# Substitutions in a minibinder against a Microcella peptidoglycan-binding domain-containing protein

Sequence of the target, a peptidoglycan-binding domain-containing protein from Microcella: MAKIDDDDAAKQARSDAARKAGIQARNEKAFEEAKAARAEKAEAEEKTEAAAEKKEASDSVKPITPLVIDGEWGKRTTEVLQKALRVEIDGVFGPATTKALQKKLGVTADGVFGPQSKKALQKHLGVDVDGDVGPKTVTALQKRLNAGTL

Sequence of the starting minibinder: SRAERKAIRVYRRAARAMLRNDPKQARKALRLLRELKRAGSAYAKSLAASENMVQDWIDALDEGNEELSSQATQDYIQFVNILQ

Predicted structure:
Amino acid sequence: MAKIDDDDAAKQARSDAARKAGIQARNEKAFEEAKAARAEKAEAEEKTEAAAEKKEASDSVKPITPLVIDGEWGKRTTEVLQKALRVEIDGVFGPATTKALQKKLGVTADGVFGPQSKKALQKHLGVDVDGDVGPKTVTALQKRLNAGTL
Amino acid sequence: SRAERKAIRVYRRAARAMLRNDPKQARKALRLLRELKRAGSAYAKSLAASENMVQDWIDALDEGNEELSSQATQDYIQFVNILQ
Repeated sequence: MAKIDDDDAAKQARSDAARKAGIQARNEKAFEEAKAARAEKAEAEEKTEAAAEKKEASDSVKPITPLVIDGEWGKRTTEVLQKALRVEIDGVFGPATTKALQKKLGVTADGVFGPQSKKALQKHLGVDVDGDVGPKTVTALQKRLNAGTL
Repeated sequence: SRAERKAIRVYRRAARAMLRNDPKQARKALRLLRELKRAGSAYAKSLAASENMVQDWIDALDEGNEELSSQATQDYIQFVNILQ
């Protein structure tokens, strides 16, 4: 007979939901404050840019430059990956980018970059399939992204 | 500003630690965020928010709660992207 009764499970689920809701509300406020600060910064930069050289205006189009092949999965690697996956290029390896990668790899597209997805990526890249996305795996990813052969 | 650029470098360090599932590097970044928060008042809100999100990721990882750690990673990356 299961030891867990329905009342205890329901209490745990409500407590977990309250914790998630609290974190979400706090973070949503932080996002709004950050967006306001970014908007103020962008307005100030626009005034400065009006006096600046044409070069900075072209940089706002965000041309894709080759990745440094350093074995470090950072924002730039995510941006180039997003370009290759044809999703929004925001440098965030979030659920939408993860689902797009999972679809390309032929695994369940649940938006969570878990062990199955990591192993599928390694198999796709032709590296050791150990489920550990370490420097060798990231180096191979970066090389494929630079070559346009993801 | 110099202080803003330093804070952004620490945010990026913490984000990379989360992406690589590296709690040692996340704890190092958290220590740096706390030091910056104590030293500078101009970015106190964003430093406090960053500290909260990194702590949430560490707590979720210590609890073995993959749903919360994944959420914390996604939220923090979004936050850092907004600030850049």

No experiments stand behind these structures and binding outcomes; all are computed predictions.

## Leu19Val + Asp75Asn

With Leu19Val + Asp75Asn, predicted binding suffered relative to the starting design. Binder Leu19, in helix 1, had made no consistent contact, while Asp75, in helix 4, had hydrogen-bonded to target Asn27 and rested against Phe31. The variant could not be placed on the target with confidence, and neither substitution could be blamed alone. Both were dropped.

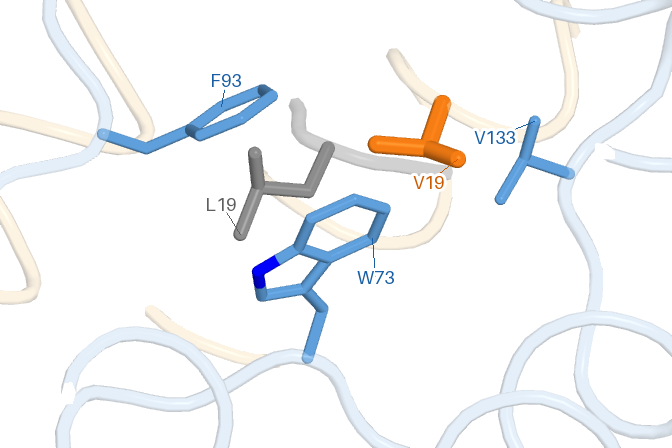
Leu19Val near target Trp73, Phe93 and Val133, with the old side chain gray, the new one orange and target residues blue. Here and below, any dashes link polar atoms that lie close in one sampled model; the description keeps to bonds found in a majority of the models.

## Gln78Arg

When the binder was modified through Gln78Arg, its predicted affinity rose. In helix 4, Gln78 had simply lain against target Phe31. Arginine kept that contact and added a salt bridge to target Glu28, which probably outweighed the repulsion from nearby Lys35. The binder also shifted, pairing its Arg16 with target Glu72. This variant became the running best.

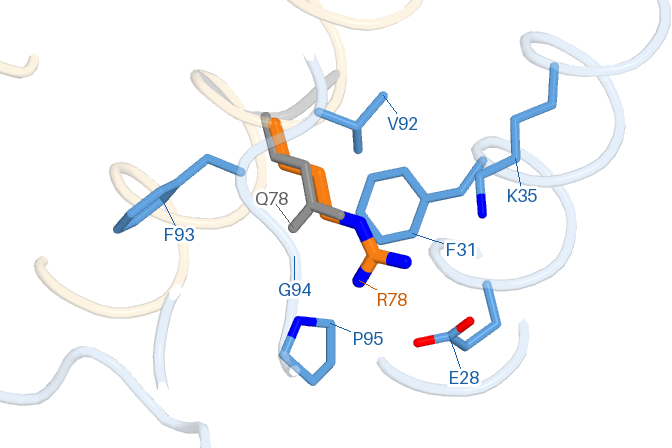
Gln78Arg near target Glu28, Phe31 and Lys35, with the old binder overlaid on the new pose.

## Phe79Tyr

The Phe79Tyr variant looked like neither a better nor a worse binder than the running best in the predictions. Both rings, projecting from helix 4, covered target Ala30, Phe31 and Ala34, so the added hydroxyl apparently offered little. A shift in pose brought binder Arg12 against target Val112 and Pro115 but broke the Arg16 salt bridge. Phe79 stayed.

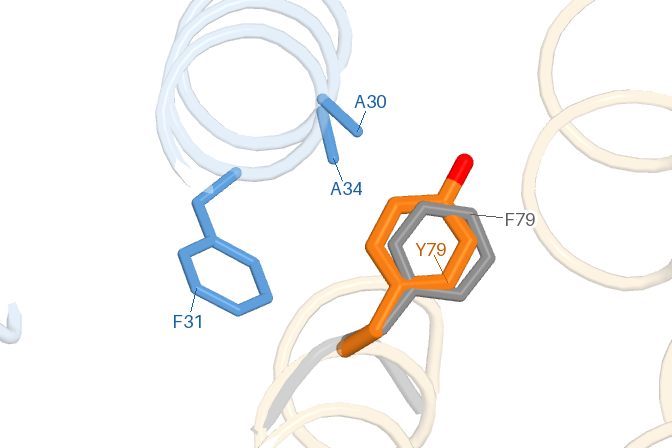
Phe79Tyr near target Ala30, Phe31 and Ala34, with the old binder overlaid on the new pose.

## Asp59Arg

For Asp59Arg, the computed verdict was an equivalent binder. Asp59, in helix 3, had only grazed target Arg19. Arginine lay against that residue but brought positive charges together, so the two effects may have cancelled. The pose also moved, and binder Arg16 traded target Glu72 for Asp110. The substitution was not kept.

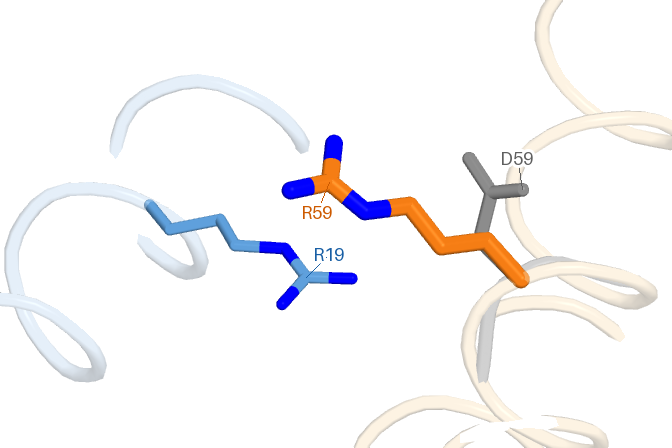
Asp59Arg beside target Arg19, with the old binder overlaid on the new pose.

## Met53Asn

With Met53Asn, modelled binding suffered. Met53, in helix 3, had packed against target Asn27, and asparagine formed a hydrogen bond there instead. Contacts gained elsewhere, including binder Asn81 against target Gly91, did not compensate. An exposed hydrogen bond competes with water and may have been worth less than methionine's packing, and asparagine also suits helices poorly. Met53 was retained.

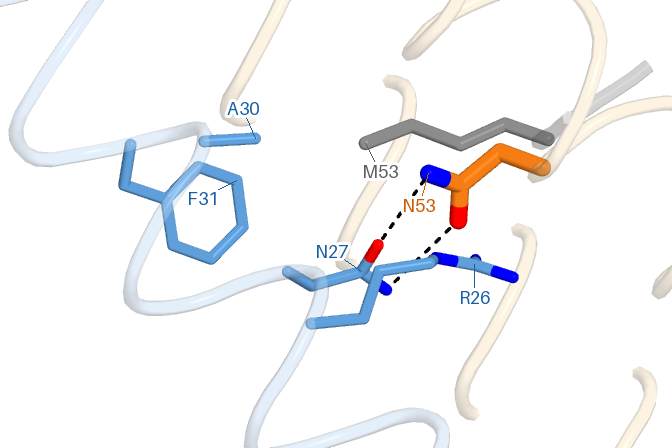
Met53Asn among target Arg26, Asn27, Ala30 and Phe31.

## Phe79Lys

When the binder was modified through Phe79Lys, its predicted affinity fell sharply. The binder's ring had covered target Ala30, Phe31 and Ala34, and without it no reliable binding arrangement emerged. Since tyrosine had been tolerated, this nonpolar patch seemed to need a broad hydrophobic face, which a flexible, charged lysine could not supply. The variant was discarded.

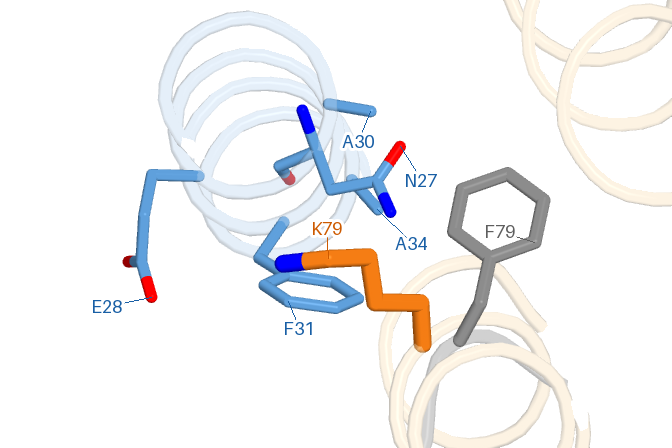
Phe79Lys near target Ala30, Phe31 and Ala34, with the variant overlaid on the earlier design's pose.

## Asn52Arg

The Asn52Arg variant was predicted to be a worse binder than the running best. Asn52, in helix 3, had rested against target Arg26. Arginine still touched it, but placed one positive charge beside another, and the pose shifted. Repulsion was the likely cost, despite a new contact between binder Gln71 and target Lys20. The running best was unchanged.

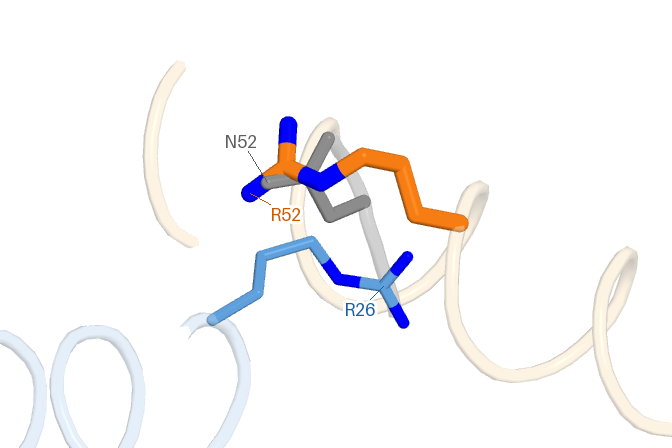
Asn52Arg beside target Arg26.

## Ile77Val + Arg78Glu

For Ile77Val + Arg78Glu, the computed verdict was a severely impaired binder. In a shifted pose, Val77 of helix 4 touched target Gly94 and Pro95, where isoleucine had lacked a consistent partner. Glu78 lay against target Phe31 and Val92 but could not pair with the equally negative Glu28, and the salt bridge from binder Arg16 vanished too. Charge reversal was the more plausible cause, though it was not tested alone. Neither substitution was kept.

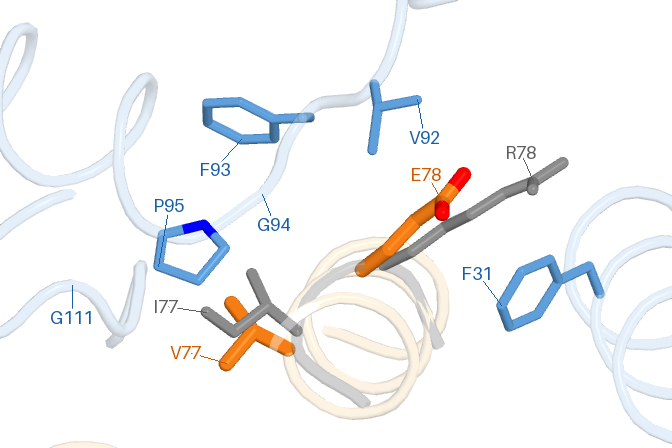
Ile77Val + Arg78Glu near target Phe31, Val92, Gly94 and Pro95, with the old binder overlaid on the new pose.

## Met53His + Asn81Phe

With Met53His + Asn81Phe, predicted binding suffered badly. Binder Met53 had packed against target Asn27, while Asn81, in helix 4, had only brushed a site including target Trp73, Thr78 and Phe93. The variant's placement was too uncertain to show new contacts. Histidine may have spoiled the packing, or phenylalanine may have crowded its site. Both were rejected.

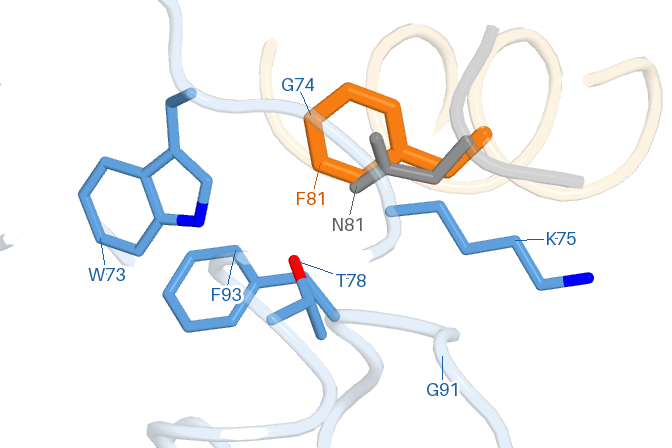
Asn81Phe near target Trp73, Gly74, Lys75, Thr78, Gly91 and Phe93.

## Gln74Leu

When the binder was modified through Gln74Leu, its predicted affinity held steady. Gln74, in helix 4, had made only glancing contact with target Val112 and Phe113. Leucine settled against both and against Phe93. It suited these nonpolar neighbors, but the extra packing brought no clear benefit, for reasons the contacts did not reveal. Gln74 remained.

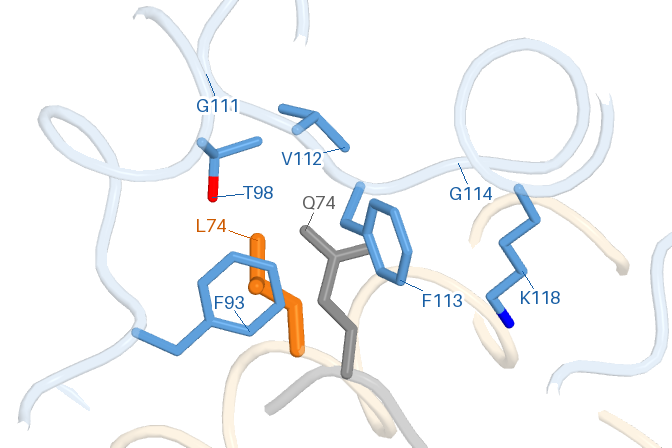
Gln74Leu near target Phe93, Thr98, Val112 and Phe113.

## Asn81Gln

The Asn81Gln variant was predicted to be a better binder than the running best. Where asparagine had hardly engaged the target, glutamine hydrogen-bonded to the backbone of target Trp73 and Phe93 and to Thr78, and also lay against Val92. Both side chains end in an amide, so the extra methylene probably supplied the reach needed to meet these loops. This variant became the running best.

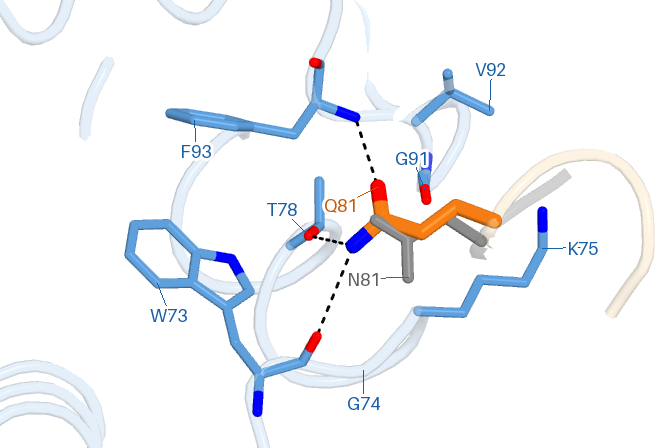
Asn81Gln near target Trp73, Thr78, Val92 and Phe93.

## Lys24Arg

For Lys24Arg, the computed verdict was an improved binder. Position 24, in helix 2, kept its positive charge and had no lasting contact with the target as either residue. The contacts therefore did not explain the gain, although an indirect effect on the binder's own fold was possible. Arg24 was carried forward in the new running best.

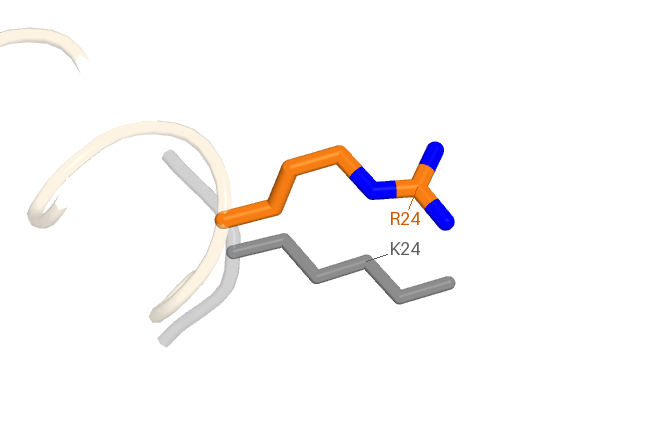
Lys24Arg, with no target residue close enough to be drawn.

## Leu19Ile + Glu66Asp

With Leu19Ile + Glu66Asp, modelled binding suffered greatly. By this stage, binder Leu19 lay against target Phe113 and Val133, with a backbone-to-backbone hydrogen bond to the latter. Isoleucine preserved the Val133 contacts but lost Phe113. In helix 4, the shorter Asp66 lost glutamate's contact with target Pro115, and binder Gln81 also gave up a backbone hydrogen bond with target Lys75. Altered branching, shorter reach or both could have been responsible. The pair was dropped.

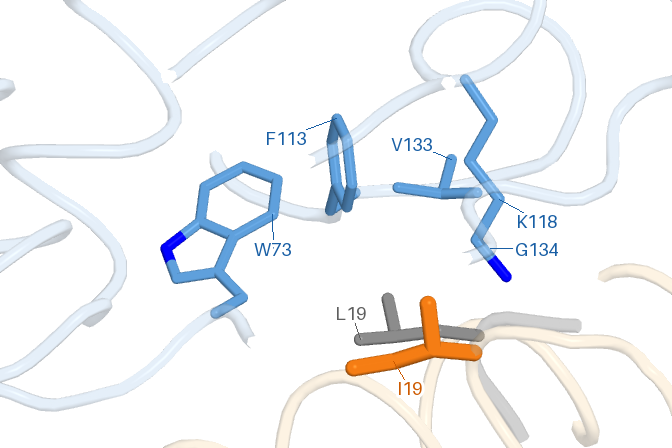
Leu19Ile near target Trp73, Phe113, Lys118 and Val133.

## Gln81Asn

When the binder was modified through Gln81Asn, its predicted affinity fell steeply. Restoring asparagine removed the hydrogen bonds with target Trp73, Lys75, Thr78 and Phe93, leaving only a faint touch on Arg38. Distant contacts went too, including binder Leu19 against target Phe113. This reversal supported the idea that glutamine's length helped seat the whole binder, and Gln81 was kept.

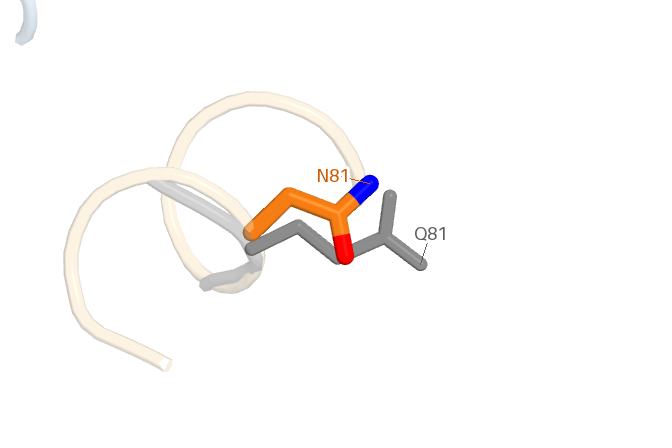
Gln81Asn, with the old binder overlaid on the new pose and no target residue close enough to be drawn.

## Asn52Glu + Ala60Gly

The Asn52Glu + Ala60Gly variant looked like a better binder than the running best in the predictions. Binder Glu52 kept the packing against target Arg26 and added a salt bridge. Also in helix 3, Gly60 gave up alanine's marginal contact with target Arg19, while binder Leu68 stopped packing against target Arg19 and Lys20. The salt bridge was the likelier benefit, consistent with arginine's poor showing at position 52, but neither substitution was isolated. Both entered the running best.

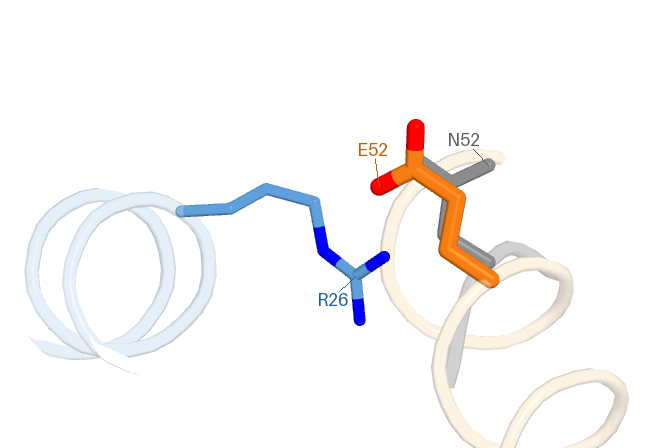
Asn52Glu beside target Arg26.

## Leu68Gln + Arg78Trp

For Leu68Gln + Arg78Trp, the computed verdict was a heavily impaired binder. In helix 4, Gln68 hydrogen-bonded to target Arg19 and lay against Ile23, both of which leucine had only skimmed. Trp78 maintained arginine's contacts with target Phe31, Val92, Gly94 and Pro95 but lost the Glu28 salt bridge. Binder Leu19 and Gln81 also lost backbone hydrogen bonds. Packing at position 78 seemed a poor replacement for charge, although Gln68 may have shared the blame. Neither was adopted.

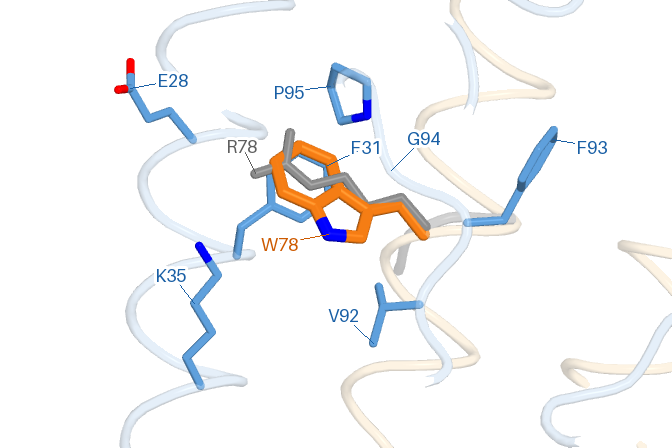
Arg78Trp near target Glu28, Phe31, Lys35, Val92, Gly94 and Pro95.

## Asp56Val

With Asp56Val, predicted binding suffered severely. Binder Asp56, one turn along helix 3 from Glu52, had also formed a salt bridge with target Arg26. With valine, no dependable pose was found. Losing the charge probably mattered, and valine's branching near the backbone may also have destabilized the helix. Asp56 stayed.

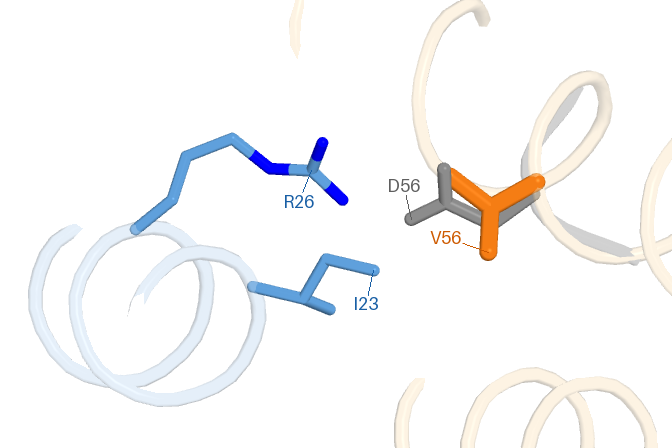
Asp56Val near target Ile23 and Arg26, with the variant overlaid on the earlier design's pose.

## Ser70Tyr

When the binder was modified through Ser70Tyr, its predicted affinity fell markedly. Ser70, in helix 4, had sat at the edge of contact with target Val112 through Pro115. Tyrosine pressed against Gly114 and Pro115, while binder Glu66 lost its own contact with that proline. The ring may have been too bulky for the gap, and it was not kept.

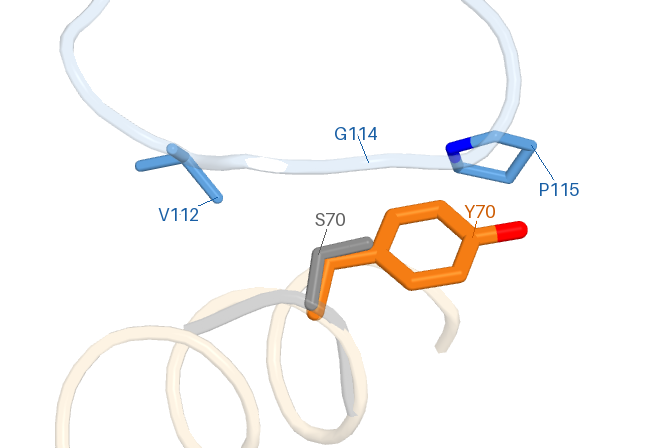
Ser70Tyr near target Val112, Gly114 and Pro115.

## The resulting design and the target's preferences

The best design overall carried Lys24Arg + Asn52Glu + Ala60Gly + Gln78Arg + Asn81Gln. It was predicted to bind far better than the starting design, with a confidently modelled interface.

Final sequence: SRAERKAIRVYRRAARAMLRNDPRQARKALRLLRELKRAGSAYAKSLAASEEMVQDWIDGLDEGNEELSSQATQDYIRFVQILQ

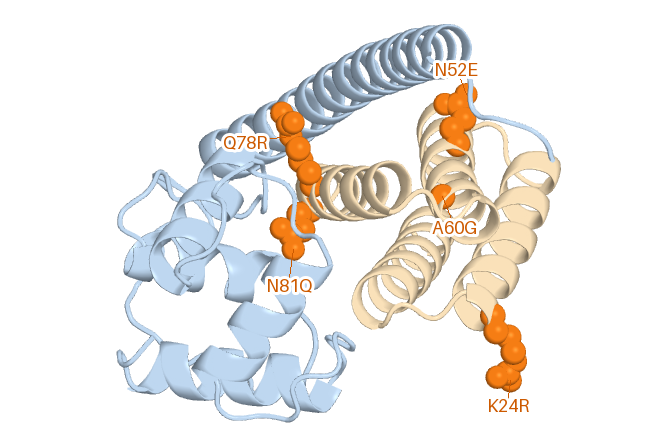
The whole final complex, with the target pale blue, the binder pale orange and side chains that differ from the start shown as orange spheres.

The predictions favored a binder whose helix 4 carried much of the interface. Position 79 called for an aromatic ring over target Ala30, Phe31 and Ala34, with binder Ile82 and Leu83 extending the hydrophobic cover. Position 78 did best with arginine, which combined packing with a salt bridge to target Glu28. Position 81 favored glutamine, long enough to hydrogen-bond with the target's loop backbone and Thr78. Binder Gln74 ended with similar bonds to target Phe93, Thr98 and Phe113, although leucine had served equally well earlier.

On helix 3, the predictions favored acidic residues at positions 52 and 56 facing target Arg26, and methionine at 53 against target Asn27. Binder Glu63 and Glu67 added salt bridges to target Arg19 and Lys20. On helix 1, Leu19 lay against target Phe113 and Val133, while Arg16 and Arg20 paired with target Glu72 and Asp132.

The predictions argued against lysine at binder position 79, arginine at 52, valine at 56, asparagine at 53 or 81, and a bulky ring at 70. Replacing Arg78 or Leu19 also looked risky, though those replacements were only tried alongside other substitutions. Extra contact alone was a poor guide, and the favored side chains generally matched the target in charge and reach.